# Reading an Acidic, Greasy Groove: Nanobody Edits on a Carrier-Type Protein

## The surface being covered

The target is the phosphopantetheine-binding protein from Dactylosporangium, and the sequence shown may be one domain of it. The binder is a nanobody. It covers a mostly helical surface with three characters: a cluster of acidic side chains, a strip of greasy ones, and an arginine at one side. Everything here, from the structures to the effects on binding, is computed; nothing has been measured at the bench.

Target sequence: MSVDVERDALREELFAMVSRSTGGALESGESFGVATEFPDTGMTSISYLELIDGLETKYGVVVDLESDGLRLTSIDKVVDFLLEQGVAA

Starting nanobody, the first baseline: QVQLQESGGGLVQAGGSLRLSCKASGITLSDLSTTWYRQAPGKERELVALITRSGYTATVDSVKGRFTISRDNVQNTVYLEMNNLKPEDTAVYYCNARDWLDDEDYWGQGTQVTVSS

The two are predicted to dock like this:
Amino acid sequence: MSVDVERDALREELFAMVSRSTGGALESGESFGVATEFPDTGMTSISYLELIDGLETKYGVVVDLESDGLRLTSIDKVVDFLLEQGVAA
Amino acid sequence: QVQLQESGGGLVQAGGSLRLSCKASGITLSDLSTTWYRQAPGKERELVALITRSGYTATVDSVKGRFTISRDNVQNTVYLEMNNLKPEDTAVYYCNARDWLDDEDYWGQGTQVTVSS
Repeated sequence: MSVDVERDALREELFAMVSRSTGGALESGESFGVATEFPDTGMTSISYLELIDGLETKYGVVVDLESDGLRLTSIDKVVDFLLEQGVAA
Repeated sequence: QVQLQESGGGLVQAGGSLRLSCKASGITLSDLSTTWYRQAPGKERELVALITRSGYTATVDSVKGRFTISRDNVQNTVYLEMNNLKPEDTAVYYCNARDWLDDEDYWGQGTQVTVSS
């Protein structure tokens, strides 16, 4: 119950953040879902850094791109990272 | 009241250099990410460079190696150093500060950069 609801809430927030970071170019849908890898979408390095900055600011987490970057490449991977950090929606 | 003021634009010959400044009041830029955008006549506004709150930087491929973004926390100012300028860099340059907590974007008025061949 609470874990599934929390994951869905985080997914929704992250889709909104990705939309904001990409200027509306990436929206949830058939071509961009929770498992879609960001590099496969054409997301720019600037948009990715905006997303990472938003994660740190909104959720109070610390991201070290050298050690964490491979785990932050899709919506669901970011959800997993946030849950490991103790983040609640 | 929040204000961002760009300066440092002008007319420069190809191969030349300019440094743009974005001075803020009413907000602290070291608490926010700051992005430089540019818009050429008849084109959409495009991202150029970003500096995050924590100091990570990125630039778009078309300016990589020529443009550098930096921040002076004492002066509450973000800079865009532009070297080896090309006519295609001609645009109005805007700074933007993004507050993820408030969903607020703050924009400056823009500064014109014109690169003659």

On the target, the acids are Glu50, Asp53 and Glu56, the greasy strip includes Ile46 and Leu49, and the arginine is Arg20. In the starting model, the binder's CDR2 lies over the greasy strip and reaches the acids. Its CDR3 places Trp100 against Met17, Arg20, Gly54 and Thr57, while the binder's Asp103 and Asp105 form salt bridges with Arg20. Each candidate below is compared with the baseline of the moment.

## Leu50Arg with Asp105Tyr

Binder Leu50, in CDR2, packs against target Ile46, Leu49 and Glu50. Binder Asp105, in CDR3, pairs with Arg20. This candidate edits both. Does the double edit leave predicted binding unchanged?

Prediction: No, binding goes down, and the baseline stays. The model finds no reliable placement for either new side chain, so there are no new contacts to read. A likely factor is the loss of a greasy contact and of a negative partner for Arg20, but the two edits cannot be separated.

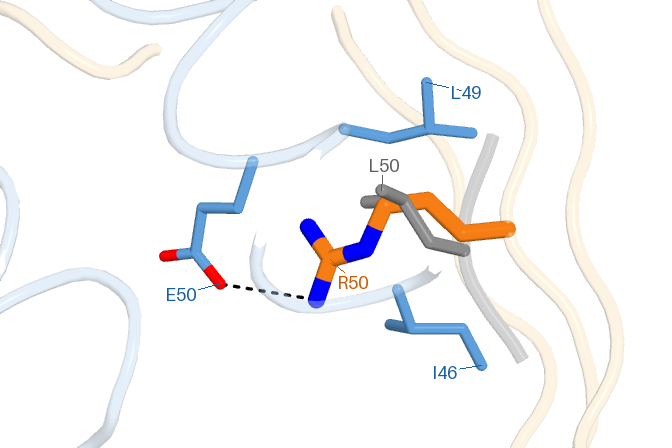
Close-up of Leu50Arg, with the old side chain in gray, the new one in orange and target residues Ile46, Leu49 and Glu50 in blue. These views use one predicted model apiece and draw its polar contacts as dashes; a bond that most other predictions lack is treated as absent in the text.

## Arg53Asn with Trp100Val

Binder Arg53, in CDR2, has a backbone hydrogen bond to Asp53, a salt bridge with Glu56 and a hydrogen bond to Thr57. Trp100 is the broad CDR3 contact described above. How is the predicted favourability of binding affected by shortening both?

Prediction: It goes down, and the baseline stays. Again the model gives no trustworthy interface. Valine is much smaller than tryptophan and has no aromatic ring, so lost coverage is a reasonable suspicion, though the share of each edit is unknown.

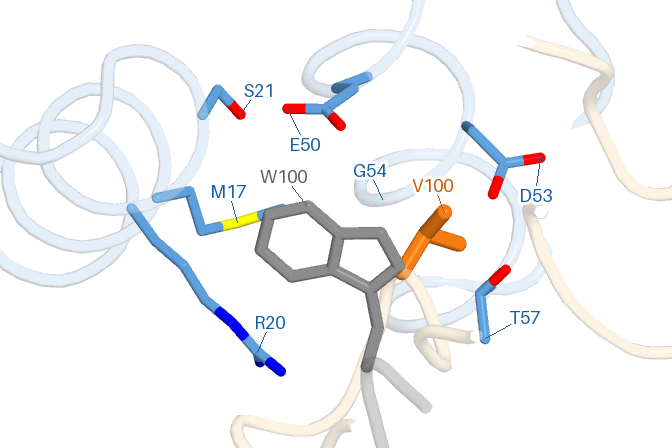
Close-up of Trp100Val, laid onto the earlier design's pose, with target residues Met17, Arg20, Ser21, Glu50, Asp53, Gly54 and Thr57.

## Thr57Glu

Binder Thr57 sits late in CDR2, where it only grazes target Leu49. The edit gives it a longer, negatively charged side chain. Does the Thr57Glu variant hold on to the target more tightly, as modelled?

Prediction: Seemingly not; its grip stays similar, and the baseline is kept. Glu57 makes no lasting contact with the target. That fits a position at the margin, where little was at stake to begin with.

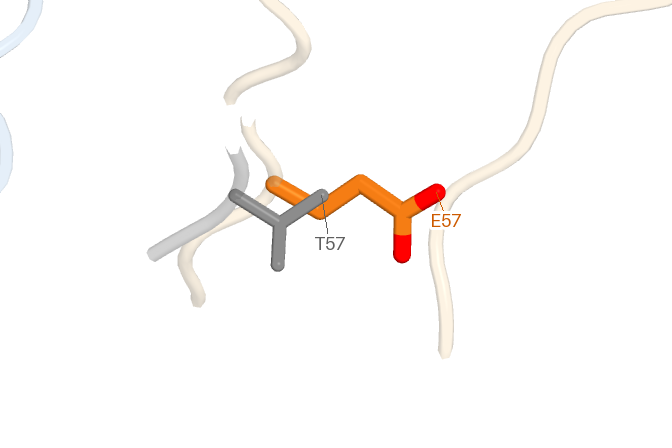
Close-up of Thr57Glu, where no target residue is close enough to be drawn.

## Arg53Lys

Here binder Arg53 is edited alone, and the positive charge is retained. The arginine's contacts are the backbone hydrogen bond to Asp53, the salt bridge with Glu56 and the hydrogen bond to Thr57. How does the Arg53Lys variant stack up against the baseline on predicted binding?

Prediction: Roughly level, so the baseline does not change. Lys53 keeps the backbone hydrogen bond to Asp53 but loses the other two contacts. The inference is that those two contribute little to the prediction.

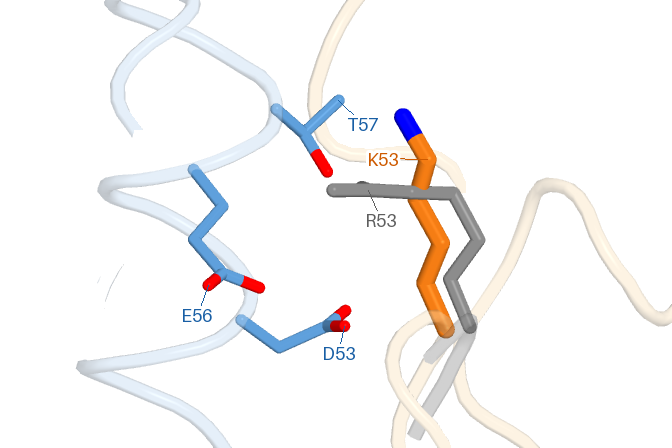
Close-up of Arg53Lys, with target residues Asp53, Glu56 and Thr57.

## Leu101Arg

Binder Leu101, in CDR3, packs against target Thr57. The edit swaps a greasy side chain for a long, charged one. Does Leu101Arg leave predicted binding unchanged?

Prediction: Yes, about unchanged, and the baseline stays. Arg101 still packs against Thr57. Arginine's long side chain can probably supply that contact as well as leucine does.

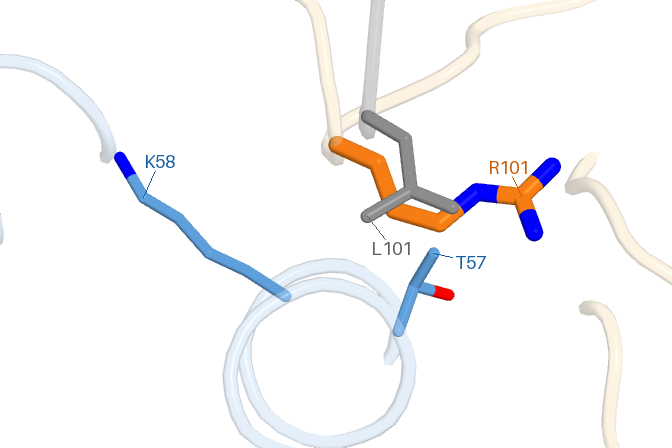
Close-up of Leu101Arg, with target residues Thr57 and Lys58.

## Leu50Pro with Glu104Lys

Leu50 is edited again, this time to proline, and still starts from its packing on Ile46, Leu49 and Glu50. Binder Glu104, in CDR3, has a backbone hydrogen bond to Arg20 and becomes lysine. How is the predicted favourability of binding affected by the pair?

Prediction: It goes down, and the baseline stays. No dependable pose emerges. Proline is smaller and stiffens the chain, while lysine brings positive charge towards Arg20; either could hurt, and this candidate cannot say which does.

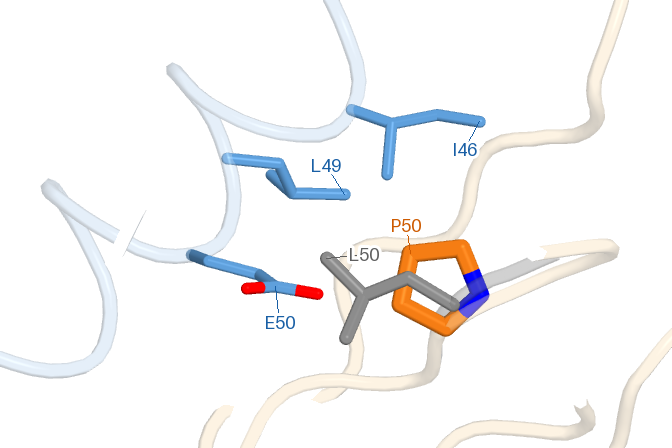
Close-up of Leu50Pro, with target residues Ile46, Leu49 and Glu50.

## Ser33Arg

Binder Ser33, in CDR1, makes a hydrogen bond to target Asp53. The edit replaces this small polar residue with a large, positively charged one. Does the Ser33Arg variant hold on to the target more tightly, as modelled?

Prediction: Seemingly yes, and Ser33Arg is carried forward into the new baseline. Arg33 packs against Glu50 and forms a salt bridge with it. Trp100 gains hydrogen bonds to Arg20 and Glu50, while Thr35 loses its hydrogen bond to Glu50 and Arg98 lets go of Arg20. The likely reason is charge: a positive side chain suits this acidic patch.

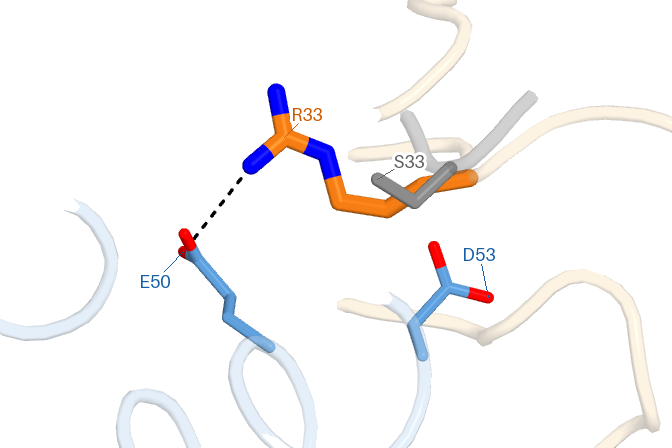
Close-up of Ser33Arg, with target residues Glu50 and Asp53.

## Asp99Tyr with Leu101Met

Both edits are in CDR3. In the new baseline, binder Asp99 just brushes Thr57, and Leu101 packs against Thr57 and Lys58. How does the double variant stack up against the baseline on predicted binding?

Prediction: Behind it, so the baseline stays. Tyr99 finds no stable partner, and Met101 makes only a fleeting contact with Arg20. Losing the packing on Thr57 may matter, since Leu101Arg kept it and stayed level, but Asp99Tyr could equally be involved.

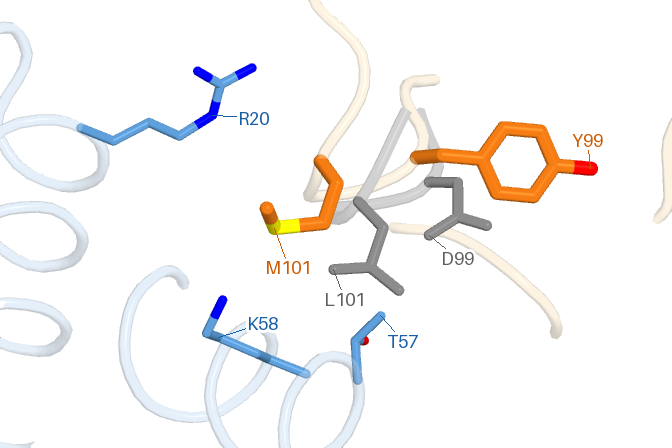
Close-up of Leu101Met and Asp99Tyr, with target residues Arg20, Thr57 and Lys58.

## Ser54Glu with Asp102Tyr

Binder Ser54, in CDR2, has a hydrogen bond to target Glu56. Binder Asp102, in CDR3, has a backbone hydrogen bond to Arg20. Does editing both leave predicted binding unchanged?

Prediction: No, binding goes down, and the baseline stays. Glu54 now sits near Glu56, negative beside negative, and Tyr102 has no steady contact. Arg98 does gain a salt bridge with Glu50, evidently not enough to compensate. Repulsion at Glu56 is a plausible contributor, though the pair leaves it unproven.

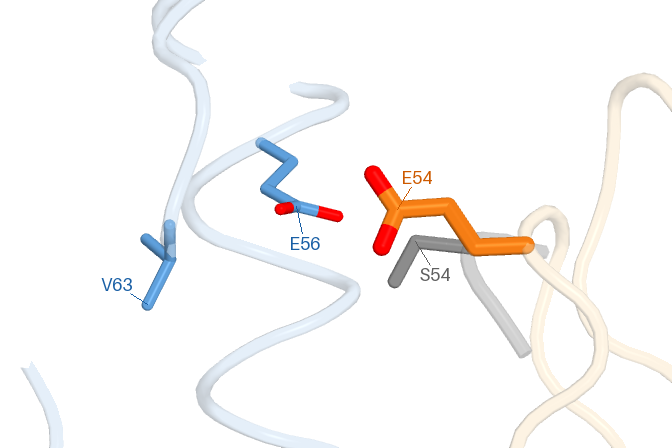
Close-up of Ser54Glu, with target residues Glu56 and Val63.

## Arg98Tyr

Binder Arg98, in CDR3, lies close to target Arg20, so two positive charges are neighbours. The edit removes the binder's charge and puts an aromatic ring there. How is the predicted favourability of binding affected by Arg98Tyr?

Prediction: It goes up, and Arg98Tyr joins Ser33Arg in the new baseline. Tyr98 packs against Arg20. Trp100 gives up its hydrogen bonds to Arg20 and Glu50 but now packs on Glu50, and Arg33 packs on Asp53 while coming near Arg20 itself. Relief from repulsion at position 98, plus the ring's packing, is the likely reason.

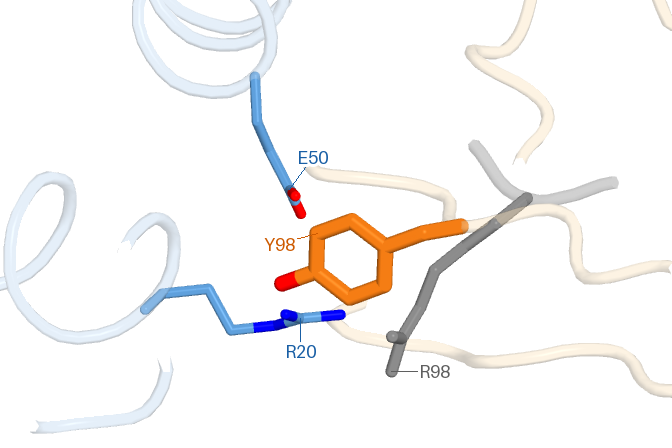
Close-up of Arg98Tyr, with target residues Arg20 and Glu50.

## Asp103Glu

Binder Asp103 paired with Arg20 in the starting model, but in the current baseline it has no steady target contact. The edit keeps the negative charge and lengthens the side chain. Does the Asp103Glu variant hold on to the target more tightly, as modelled?

Prediction: Seemingly not; its grip stays similar, and the baseline is kept. Glu103 has no steady contact either. With the charge unchanged and no contact to lose, a level result is unsurprising.

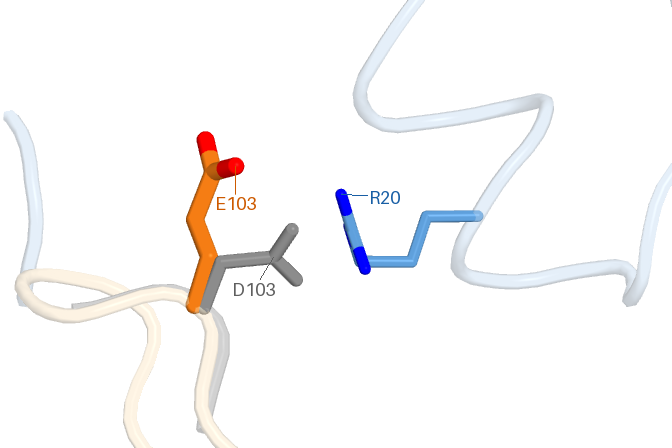
Close-up of Asp103Glu, with target residue Arg20.

## Arg33Leu with Tyr98Leu

This candidate edits two positions changed earlier. Arg33 packs on Glu50 and Asp53 and has a salt bridge with Glu50, although it also sits near Arg20. Tyr98 packs on Arg20. How does the double leucine variant stack up against the baseline on predicted binding?

Prediction: Behind it, so both earlier edits remain in the baseline. The leucines still pack where their predecessors did, but the salt bridge with Glu50 is gone, and Trp100 no longer packs on Glu50. Loss of charge pairing is the likelier cause, though the aromatic ring goes too.

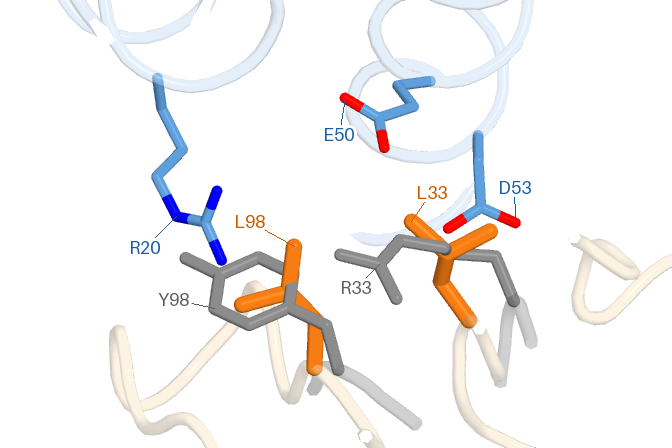
Close-up of Arg33Leu and Tyr98Leu, with target residues Arg20, Glu50 and Asp53.

## Arg53Gln

In the current baseline, binder Arg53 contacts the target only through its backbone hydrogen bond to Asp53. The edit removes the side chain's charge but keeps it polar. Does Arg53Gln leave predicted binding unchanged?

Prediction: Yes, about unchanged, and the baseline stays. Gln53 keeps that backbone hydrogen bond. As with lysine, the side chain here seems to matter little.

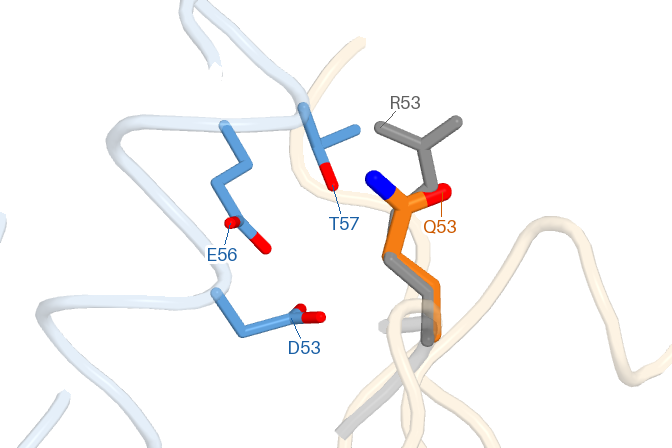
Close-up of Arg53Gln, with target residues Asp53, Glu56 and Thr57.

## Leu50Arg with Tyr56Arg

Both edits put arginine into CDR2. Leu50 packs on Ile46 and Glu50. Binder Tyr56 packs on Leu49 and Leu65, and its side chain makes a hydrogen bond to the backbone of Leu65. How is the predicted favourability of binding affected by the pair?

Prediction: It goes down, by a large margin, and the baseline stays. Arg50 gains a salt bridge with Glu50, and Arg56 gains one with Glu56, but the packing on Leu65 disappears, as does Trp100's hydrogen bond to Asp53. New charge pairs apparently do not repay the lost contacts; which edit costs more is unclear.

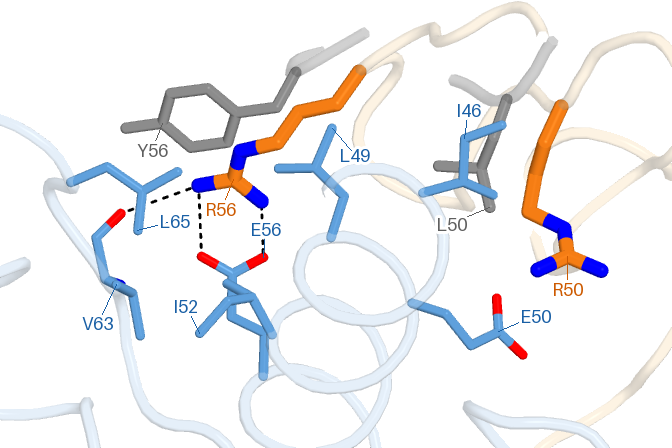
Close-up of Tyr56Arg and Leu50Arg, with target residues Ile46, Leu49, Glu50, Ile52, Glu56, Val63 and Leu65.

## Tyr56Ile

Now Tyr56 is edited alone. Its packing on Leu49 and Leu65 and its hydrogen bond to the Leu65 backbone are as before. Isoleucine is greasy but smaller, and cannot make that hydrogen bond. Does the Tyr56Ile variant hold on to the target more tightly, as modelled?

Prediction: Seemingly not; its grip stays similar, and the baseline is kept. Ile56 retains only the packing on Leu49. That greasy contact may be enough to hold the prediction level.

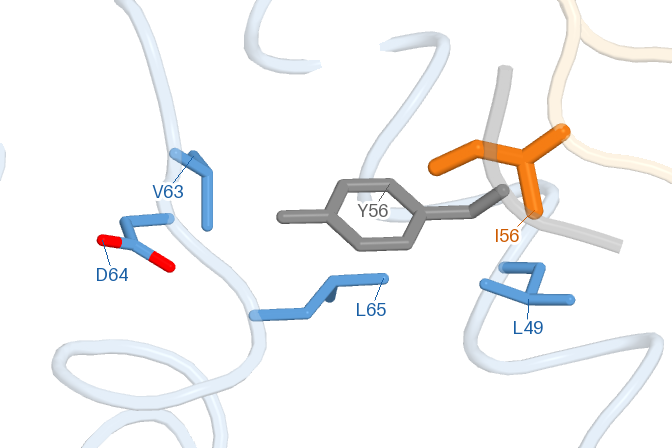
Close-up of Tyr56Ile, with target residues Leu49, Val63, Asp64 and Leu65.

## Tyr56Phe with Tyr98Ser

Phenylalanine at 56 keeps the ring of tyrosine but loses its hydroxyl, and with it the hydrogen bond to Leu65. Serine at 98 replaces the ring that packs on Arg20 with a small polar group. How does this variant stack up against the baseline on predicted binding?

Prediction: Far behind it, so the baseline stays. Phe56 still packs on Leu49 and Leu65, but Ser98 has no steady contact. Because Tyr56Ile also lost the hydrogen bond and stayed level, the missing ring at 98 is the stronger suspect, though not an isolated one.

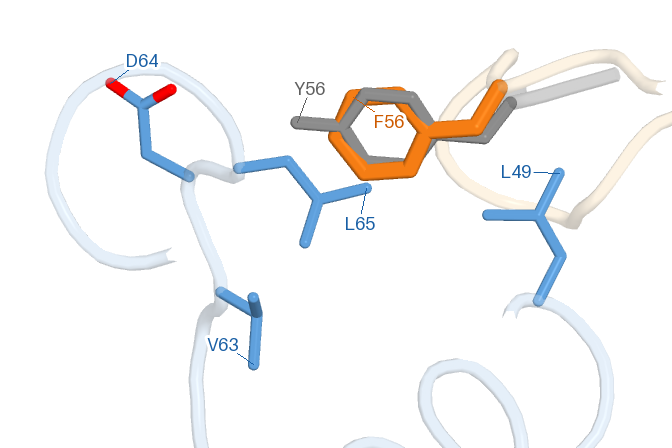
Close-up of Tyr56Phe, with target residues Leu49, Val63, Asp64 and Leu65.

## Ser54Arg with Tyr56Arg

Ser54 has its hydrogen bond to Glu56; Tyr56 has its packing on Leu49 and Leu65 and its hydrogen bond to the Leu65 backbone. Both become arginine. Does the double edit leave predicted binding unchanged?

Prediction: No, binding goes up, and both edits enter the baseline. Arg54 and Arg56 each form a salt bridge with Glu56. Arg56 also keeps the packing on Leu49 and Leu65, and its side chain makes a hydrogen bond to the backbone of Val63. Added positive charge beside an acid is the likely reason, with the credit shared.

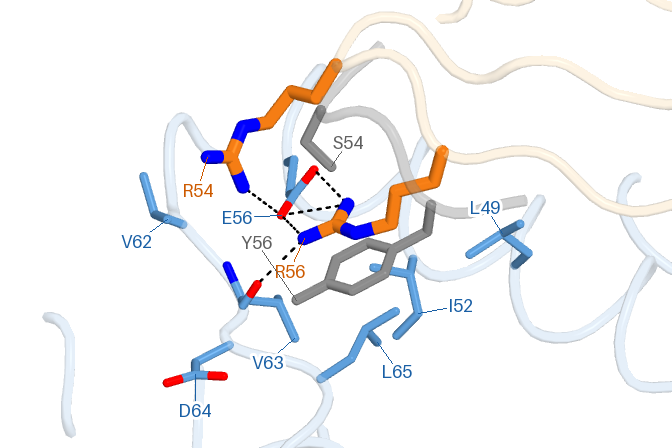
Close-up of Tyr56Arg and Ser54Arg, with target residues Leu49, Ile52, Glu56, Val62, Val63, Asp64 and Leu65.

## The overall best

The last baseline is the overall best. It carries Ser33Arg, Ser54Arg, Tyr56Arg and Arg98Tyr, is predicted to bind far better than the start, and has a confidently modelled interface.

Final nanobody: QVQLQESGGGLVQAGGSLRLSCKASGITLSDLRTTWYRQAPGKERELVALITRRGRTATVDSVKGRFTISRDNVQNTVYLEMNNLKPEDTAVYYCNAYDWLDDEDYWGQGTQVTVSS

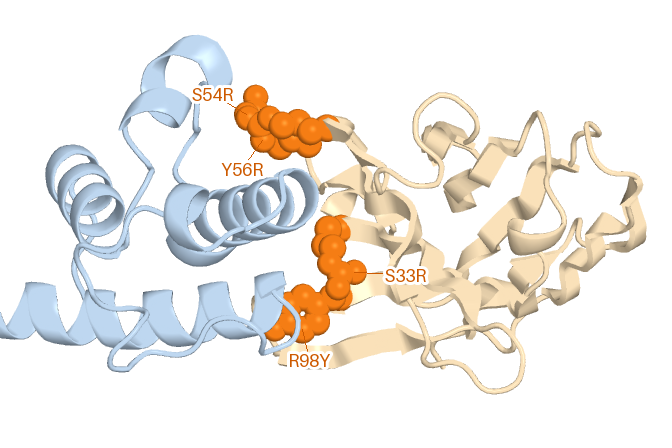
The whole final complex, with the target in pale blue, the binder in pale orange and the side chains that differ from the start as orange spheres.

## What this target wants from a binder

The predictions favor positive charge over the target's acids. Arginine at binder position 33 meets Glu50, and this gain came from a single edit. Arginines at 54 and 56 meet Glu56, but they were only shown to help together. Position 56 also accepts isoleucine, so packing on Leu49 appears useful there.

Beside Arg20, the predictions favor an aromatic side chain at 98 over another positive charge. Leucine and serine there appeared only in losing pairs. Asp105 keeps its salt bridge with Arg20 in the final model, and its one replacement, also in a pair, fared worse.

Leu50 and Trp100 look worth keeping for their packing. Every candidate that changed either one lost ground, but always with a second edit. At 101, a side chain that still packs on Thr57 seems sufficient.

Positions 53, 57 and 103 tolerated their single edits, so they offer room for change more than gains. What to avoid is an acid at 54, facing Glu56, and the loss of greasy contact at 50; both cautions rest on paired edits and remain provisional.